A minibinder for the cell shape protein CcmA

The surface covered by this binder lay near the start of the target chain, where short beta strands and their connecting loops follow a small helical turn. Its residues are a mixture of hydrophobic, small polar and charged ones. The target was the cell shape determination protein CcmA from Spirochaetota, and the binder was a 71-residue minibinder. Every structure and outcome described here was computed, so the ranking of variants reflects prediction and no laboratory measurement.

Target sequence: MPTVQKSVIDEDEIDTVLAADIEFSGSIDTPKSLLIKGKVSGSIRCGDDLYIAEKASVSAQIEAVRLVVRGTLAGKVRVSESIQILAGSKVTAELDCADIYIEEGAEKR

Starting design: GYLELRFDSSFVNGTFRYGDTTLTFTPLPDGTVKIESKDLPPEYRIVIIKKGEPVEFVDKNGNKYIAELIN

The predicted pose of the binder on its target:
């Protein structure tokens, strides 16, 4: 059973932040960590941790190392290390990862 | 390295932060996207992204960006 760690996200420690007012359609490619608080569609390639916040809505093809989902996620997702789908999230994305943890209270289809 | 942002539509609106640099995206009526930031050198305070014309810029910390509106 994987260890679940509840933590408050410190935005100052995350390299890249898309704020709650963002509405983005296109592609994002960053070698560093990324926090999405707004609306994003298209494709995302992240070379580190990817966080999808509670009020975020993401519909994208995603590549990342680690993924943590608290918001809404659709599309196709490939993650090399681990995915955590946390309580309150709504995930309809197709997930490709060897290590997926789904917290009680999350919605995964 | 640099941060690549490729927009497939001009309907980009909101706030983006990379490190210590904050960018504000505003769609314009003519189909372009305006990028504004107090954290960029004066010559890049306002950058307009037009279809098919990629823009490269650098912030005060030396971070490099490339932004392109594809459609």
């Amino acid at each position: 059973m994987p260890t679940v760690q509840k933590s408050v996200i410190d935005e100052d420690e995350i390299d890249t932040v898309l704020a709650a007012d963002i509405e983005f359609s296109g592609s994002i490619d960053t070698p560093k960590s990324l926090l999405i608080k707004g609306k994003v569609s298209g494709s995302i390639r992240c070379g580190d941790d990817l966080y999808i916040a509670e009020k975020a809505s993401v519909s994208a093809q995603i590549e990342a190392v680690r993924l943590v989902v608290r918001g809404t996620l659709a599309g196709k997702v490939r993650v090399s290390e681990s995915i955590q789908i946390l309580a309150g999230s709504k995930v309809t994305a197709e997930l490709d990862c060897a290590d997926i943890y789904i917290e009680e209270g999350a919605e995964k289809r | 390295g640099y941060l690549e942002l490729r927009f497939d539509s001009s309907f980009v609106n909101g706030t983006f932060r990379y490190g210590d640099t904050t960018l504000t995206f505003t769609p314009l009526p003519d189909g372009t996207v305006k990028i504004e930031s107090k954290d960029l050198p004066p010559e890049y305070r306002i950058v307009i992204i037009k279809k098919g014309e990629p823009v490269e810029f650098v912030d005060k910390n030396g971070n490099k960006y490339i932004a392109e509106l594809i459609n």

Each variant was built on the running best and compared with it. The first running best was the starting design, which could not be placed on the target with confidence. Target residues are labelled as such below, and all others belong to the binder.

The first variant combined Phe16Leu and Gly19Lys, and predicted binding was much stronger. Leu16, in the binder's second strand, rested against target Thr16 and Leu18. In the following loop, Lys19 lay against target Asp15, forming both a backbone hydrogen bond and a salt bridge with it. Leucine plausibly fitted the small nonpolar patch while lysine complemented the acid, but their contributions could not be separated. Both changes were carried forward.

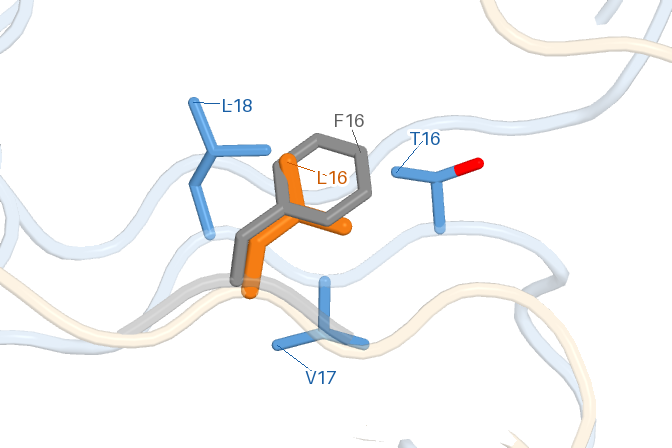
Phe16Leu beside target Thr16, Val17 and Leu18, with the old side chain in gray, the new one in orange and target residues in blue. In every panel, a dashed line is a polar contact in that particular model; the description keeps to bonds found in a majority of the models.

Arg6Tyr with Tyr18His ranked higher than the running best. Position 6, in the first strand, kept its backbone hydrogen bond to target Ser27, and the tyrosine added packing against that serine. In the second strand, His18 made a hydrogen bond to target Thr16, where tyrosine had only packed. Either gain may have outweighed the loss of Tyr2's hydrogen bond to target Thr30 and its packing against target Pro31. This variant became the running best.

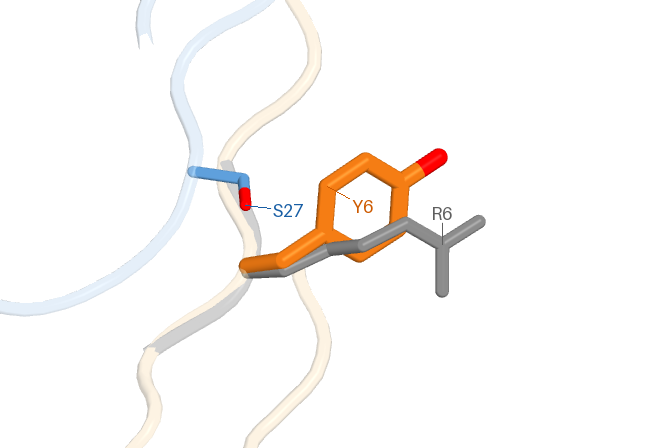
Arg6Tyr beside target Ser27.

Tyr6Arg and Val12Ile together were expected to reduce affinity sharply. The larger Ile12, in the loop between the first two strands, reached target Ile28 as well as target Phe24, but the binder shifted. Arg6 lost the backbone pairing with target Ser27 and only grazed target Thr16, while Asp8 lost a hydrogen bond and packing around target Ser25 and Gly26. Either change could have prompted the shift, and neither was kept.

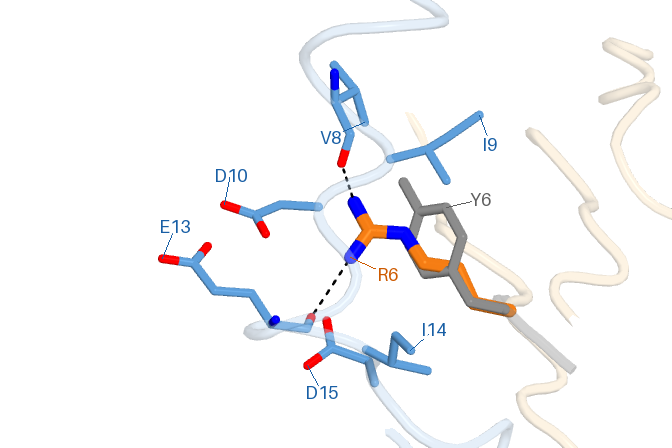
Tyr6Arg with target Val8, Ile9, Asp10, Glu13, Ile14 and Asp15, the earlier binder overlaid on the variant's pose.

With Leu3His, Gly14Phe and Arg17Thr, the modelled interaction became much weaker, and no reliable placement remained. Leu3 and Gly14 had only brushed the target. Arg17, in the second strand, had paired with the backbone of target Val17 and hydrogen bonded to the backbone of target Glu11 and Ile14. Threonine is probably too short for that reach, although a polar ring at position 3 or bulk at position 14 may also have mattered.

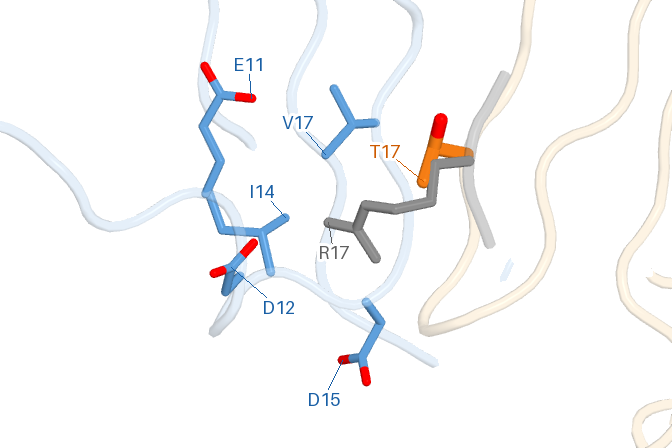
Arg17Thr overlaid on the earlier pose, with target Glu11, Asp12, Ile14, Asp15 and Val17.

The loop changes Asp8Asn and Lys19Glu were predicted to be strongly deleterious. Asn8 retained the backbone pairing with target Ser25 but lost the additional hydrogen bond that aspartate had made to it. Glu19 found a salt bridge with target Lys32, yet put a negative charge next to target Asp15, the lysine's former partner. Glu4 also stopped packing against target Asp29. The new salt bridge apparently could not make up for these costs.

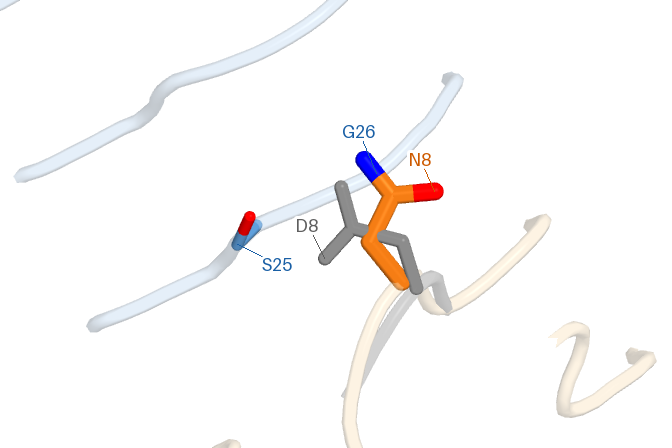
Asp8Asn beside target Ser25 and Gly26.

Pairing Tyr2Leu with Asp8Asn gave a variant that ranked far lower. Leu2 gave up the tyrosine's faint contacts, and the first strand slid along the target by two residues. Asn8 now paired with target Ser27 in place of target Ser25, and Tyr6 took over target Asp29 from Glu4. Aspartate may help hold this alignment, although asparagine had kept its usual partner in the previous variant.

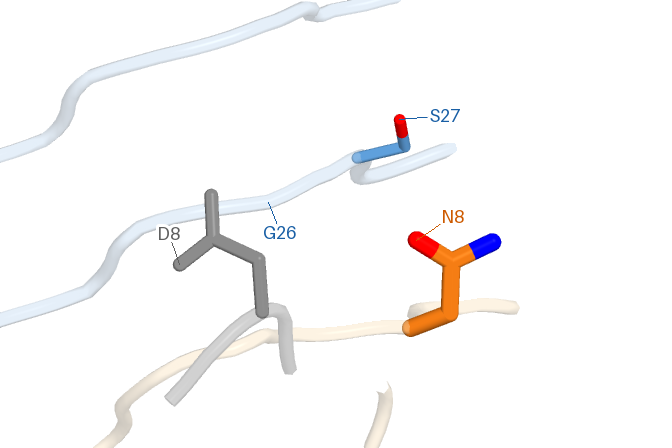
Asp8Asn with target Gly26 and Ser27, the earlier binder overlaid on the variant's pose.

Predicted binding was much weaker for Tyr2Leu with Arg17Glu. This time Leu2 skimmed target Asp29, Thr30 and Pro31 just as tyrosine had. Glu17 stayed paired with target Val17 but lost the hydrogen bonds to target Glu11 and Ile14. That made position 17 the likelier cause, since arginine can donate hydrogen bonds to backbone carbonyls and a charged glutamate side chain cannot.

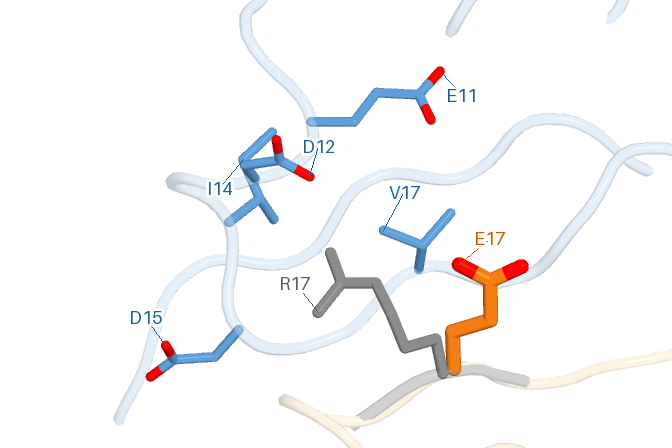
Arg17Glu among target Glu11, Asp12, Ile14, Asp15 and Val17.

Phe7Tyr and Leu16Met were expected to reduce affinity greatly, leaving the binder's position uncertain. In the running best, Phe7 of the first strand lay against target Phe24, and Leu16 against target Thr16 and Leu18. Both changes look conservative, but tyrosine brings a hydroxyl to a nonpolar contact, and methionine replaces a branched side chain with a more flexible one. Without a dependable structure, these remained only possible explanations.

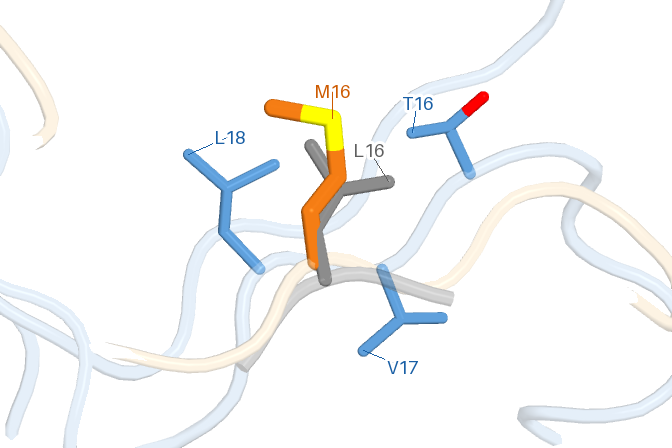
Leu16Met overlaid on the earlier pose, with target Thr16, Val17 and Leu18.

A variant carrying Gly1Asp, Glu4Gln and Phe7Lys ranked far lower and had no trustworthy placement. Gly1 had hardly touched target Pro31, and glutamine should have eased the repulsion between Glu4 and target Asp29. The most suspicious change was therefore Phe7Lys, which replaced an aromatic partner of target Phe24 with a charged chain, though it was not tested alone.

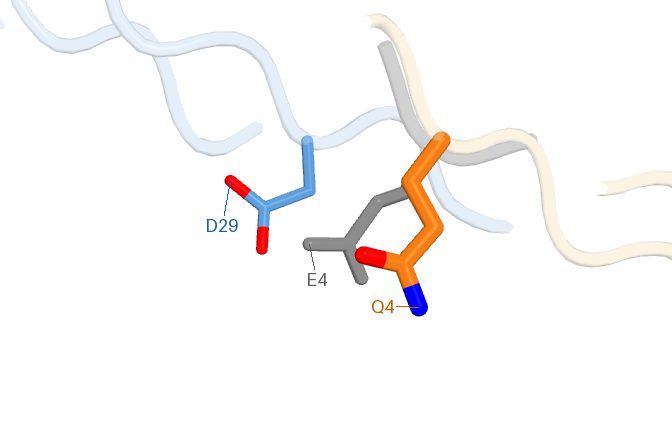
Glu4Gln beside target Asp29.

The modelled interaction weakened greatly with Glu4Asp, Leu5Thr and Leu16Ala. Leu5 had packed against target Phe24 and Ile28, and Leu16 against target Thr16 and Leu18. The binder now sat differently, with Thr5 on target Ile22, Ala16 barely reaching target residues 22 to 24, and Asp4 without a steady partner. Shrinking both leucines probably removed hydrophobic surface that had held the strands in place.

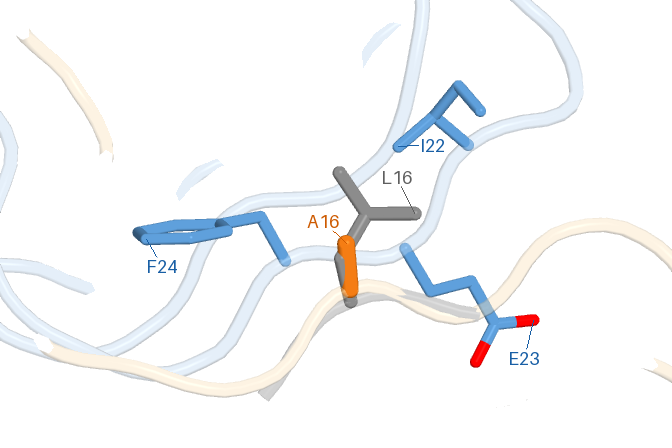
Leu16Ala with target Ile22, Glu23 and Phe24, the earlier binder overlaid on the variant's pose.

Leu5Val, Gly14Ala and Thr15Phe were predicted to be highly deleterious as a set. The shorter Val5 still met target Phe24 but no longer reached target Ile28, and Ala14 remained peripheral. Thr15, in the second strand, had hydrogen bonded to target Ala19 and Asp21, whereas Phe15 kept only the packing against the alanine. Asp8, Val12 and Phe25 lost packing too, suggesting a general loosening of the interface.

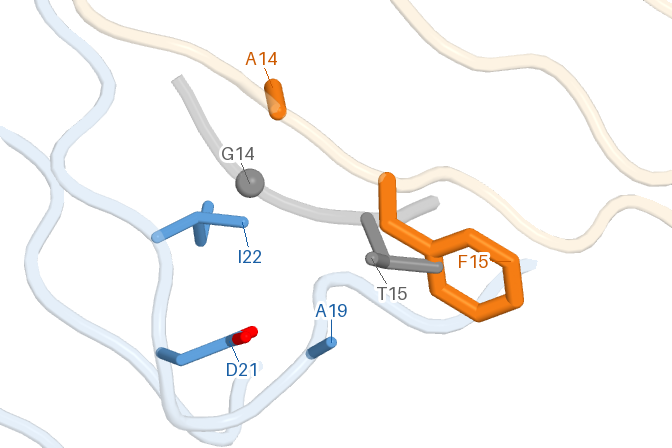
Thr15Phe and Gly14Ala near target Ala19, Asp21 and Ile22.

Glu4Tyr with Thr15Tyr made predicted binding much weaker. Tyr4 preserved the backbone bond and packing with target Asp29 while removing a like charge. Tyr15 held on to target Ala19 but, like phenylalanine before it, lost the hydrogen bonds to target Asp21. This shared loss suggested that threonine's small size and hydroxyl close to the backbone suited this target loop better than a ring did.

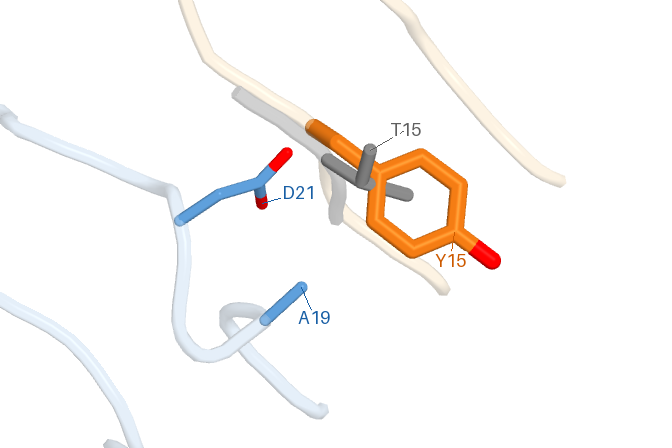
Thr15Tyr beside target Ala19 and Asp21.

The combination of Leu3Phe and Lys19His ranked far below the running best. Phe3 packed against target Thr16, Ile28 and Thr30, which leucine had only brushed. His19 kept the backbone bond and packing with target Asp15 but lacked the salt bridge, as expected of a mostly neutral side chain. Elsewhere, Val12 came away from target Phe24, and Phe25 from target Ile22. The added packing at position 3 seemingly did not compensate.

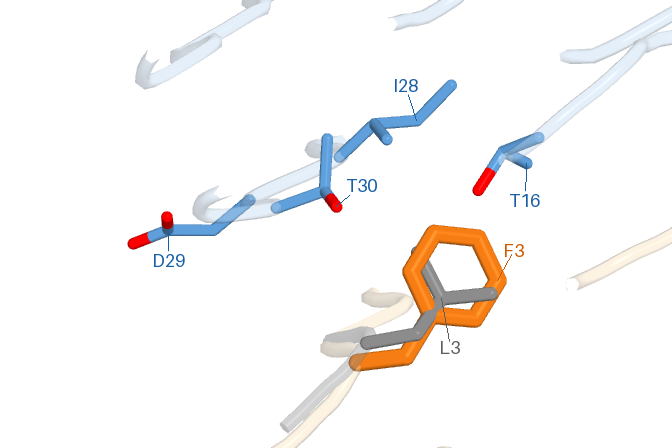
Leu3Phe among target Thr16, Ile28, Asp29 and Thr30.

Asp8Asn, Asn13Lys and Leu16Phe were together expected to reduce affinity. Lys13, in the loop before the second strand, added packing and a salt bridge to its backbone bond with target Glu23. Phe16 touched the same residues as leucine had, while Asn8 again lost a hydrogen bond to target Ser25. The drop was milder than in the other Asp8Asn variants, perhaps because the gain at position 13 offset part of it.

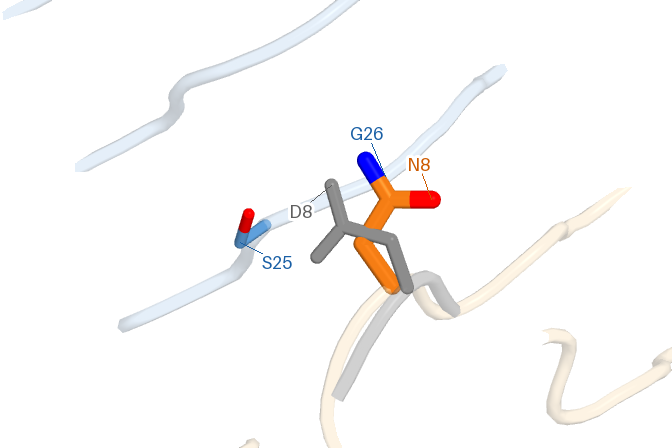
Asp8Asn next to target Ser25 and Gly26.

For Glu4Lys, Val12Thr and Gly14Phe, the modelled interaction was far weaker. Lys4 stayed against target Asp29 without forming a salt bridge. Phe14 gained packing on target Ile22, but the more polar Thr12 left target Phe24, as did Leu5. Asn13 lost its backbone bond to target Glu23, and Thr15 its packing on target Ala19. The loop may have depended on valine's hydrophobicity, glycine's freedom to turn, or both.

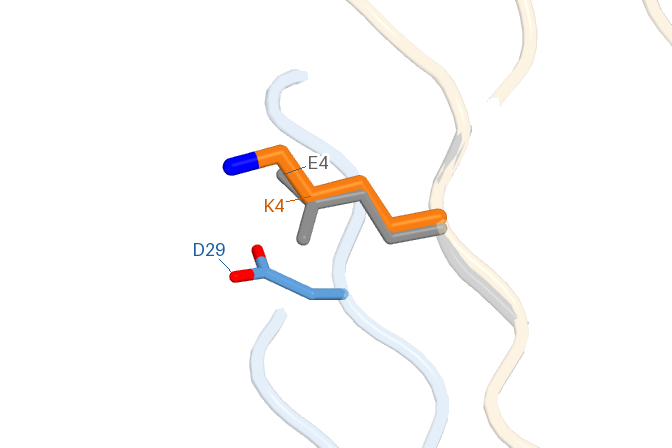
Glu4Lys beside target Asp29.

Gly1Leu, Phe7Val and Arg17Phe produced a much lower ranking. Several contacts appeared: Leu1 met target Lys32, Phe17 lay against target Val17 and Ala19, and Phe11 engaged target Glu23 and Ser25. However, arginine's hydrogen bonds to target Glu11 and Ile14 disappeared, Val7 offered target Phe24 a smaller side chain, and Asp8 and Phe25 lost some packing. The new contacts were apparently worth less than those they replaced.

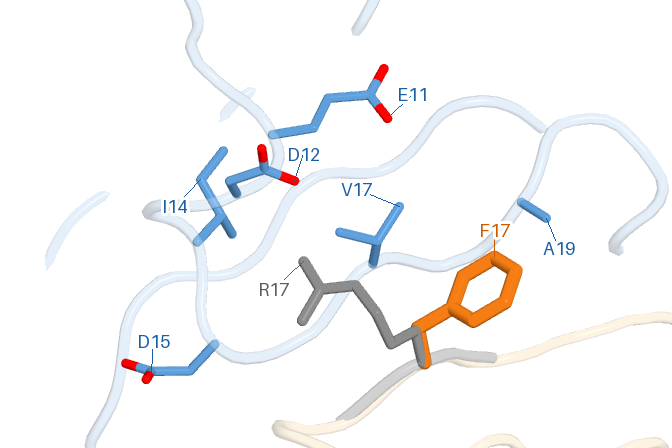
Arg17Phe among target Glu11, Asp12, Ile14, Asp15, Val17 and Ala19.

Glu4Ile, Tyr6Arg and Asn13Gln were together expected to enhance affinity. Ile4 kept the backbone bond and packing with target Asp29 without the like charge, and the longer Gln13 added packing to its backbone bond with target Glu23. Arg6 lost tyrosine's packing but stayed paired with target Ser27, so arginine here did not always displace the binder. Charge relief was unlikely to be the whole explanation, because variants with glutamine, tyrosine or lysine at position 4 had ranked far lower, albeit with other changes. Isoleucine's preference for strands may also have helped. All three changes entered the running best.

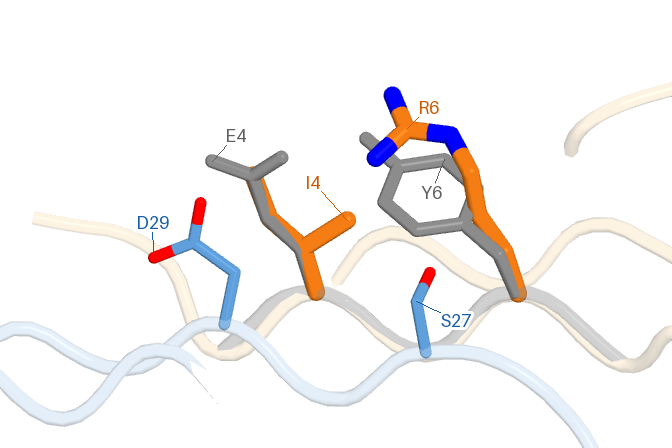
Glu4Ile and Tyr6Arg beside target Ser27 and Asp29.

Gln13Pro, Tyr44Arg and Ile46Asp were predicted to be strongly deleterious. Proline, which has no backbone amide hydrogen, lost the hydrogen bond and packing with target Glu23 and only grazed target Asp21. Positions 44 and 46 had no steady target contact before or after, so contacts did not explain any part they played. An aspartate in the fifth strand might have disturbed the binder's own fold. These changes were not kept.

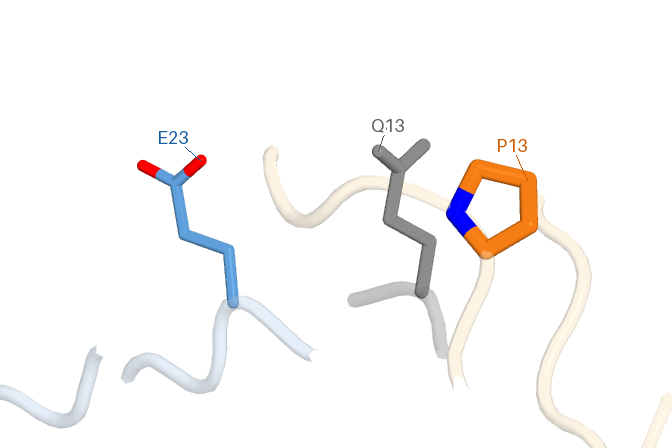
Gln13Pro beside target Glu23.

The best design overall was the variant made with Glu4Ile, Tyr6Arg and Asn13Gln. It ranked far higher than the start and had a confidently predicted interface. Because position 6 had returned to arginine, its net changes were Glu4Ile, Asn13Gln, Phe16Leu, Tyr18His and Gly19Lys.

Final design: GYLILRFDSSFVQGTLRHKDTTLTFTPLPDGTVKIESKDLPPEYRIVIIKKGEPVEFVDKNGNKYIAELIN

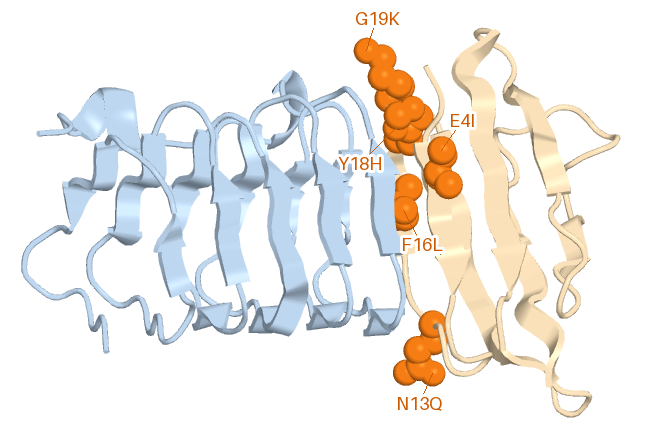
The whole final complex, with the target in pale blue, the binder in pale orange and side chains that differ from the start as orange spheres.

Against this surface of CcmA, the predictions favored a binder with two strands and their adjoining loops paired to the target backbone. Positions 4, 6, 8 and 13 lined up with target Asp29, Ser27, Ser25 and Glu23, and positions 15, 17 and 19 with target Ala19, Val17 and Asp15. The preferred nonpolar contacts came from Leu5, Phe7 and Val12 around target Phe24, with Leu5 also reaching target Ile28, and from Leu16 against target Thr16 and Leu18.

Around that packing, the favored polar residues were aspartate at 8 for target Ser25, threonine at 15 for target Asp21, arginine at 17 for the backbone of target Glu11 and Ile14, histidine at 18 for target Thr16, and lysine at 19 for target Asp15. The best design also had an uncharged isoleucine at 4 and glutamine at 13, while position 6 could hold tyrosine or arginine.

Since changes always came in groups, these preferences were inferred from combinations. With that caveat, the predictions argued against smaller or more polar residues at the hydrophobic positions, asparagine at 8, proline at 13, aromatic rings at 14 or 15, and replacing Arg17 or Lys19, particularly with an acid facing this acidic stretch of the target. Extra packing did not raise the ranking when it came with the loss of the polar contacts at 8, 15, 17 or 19.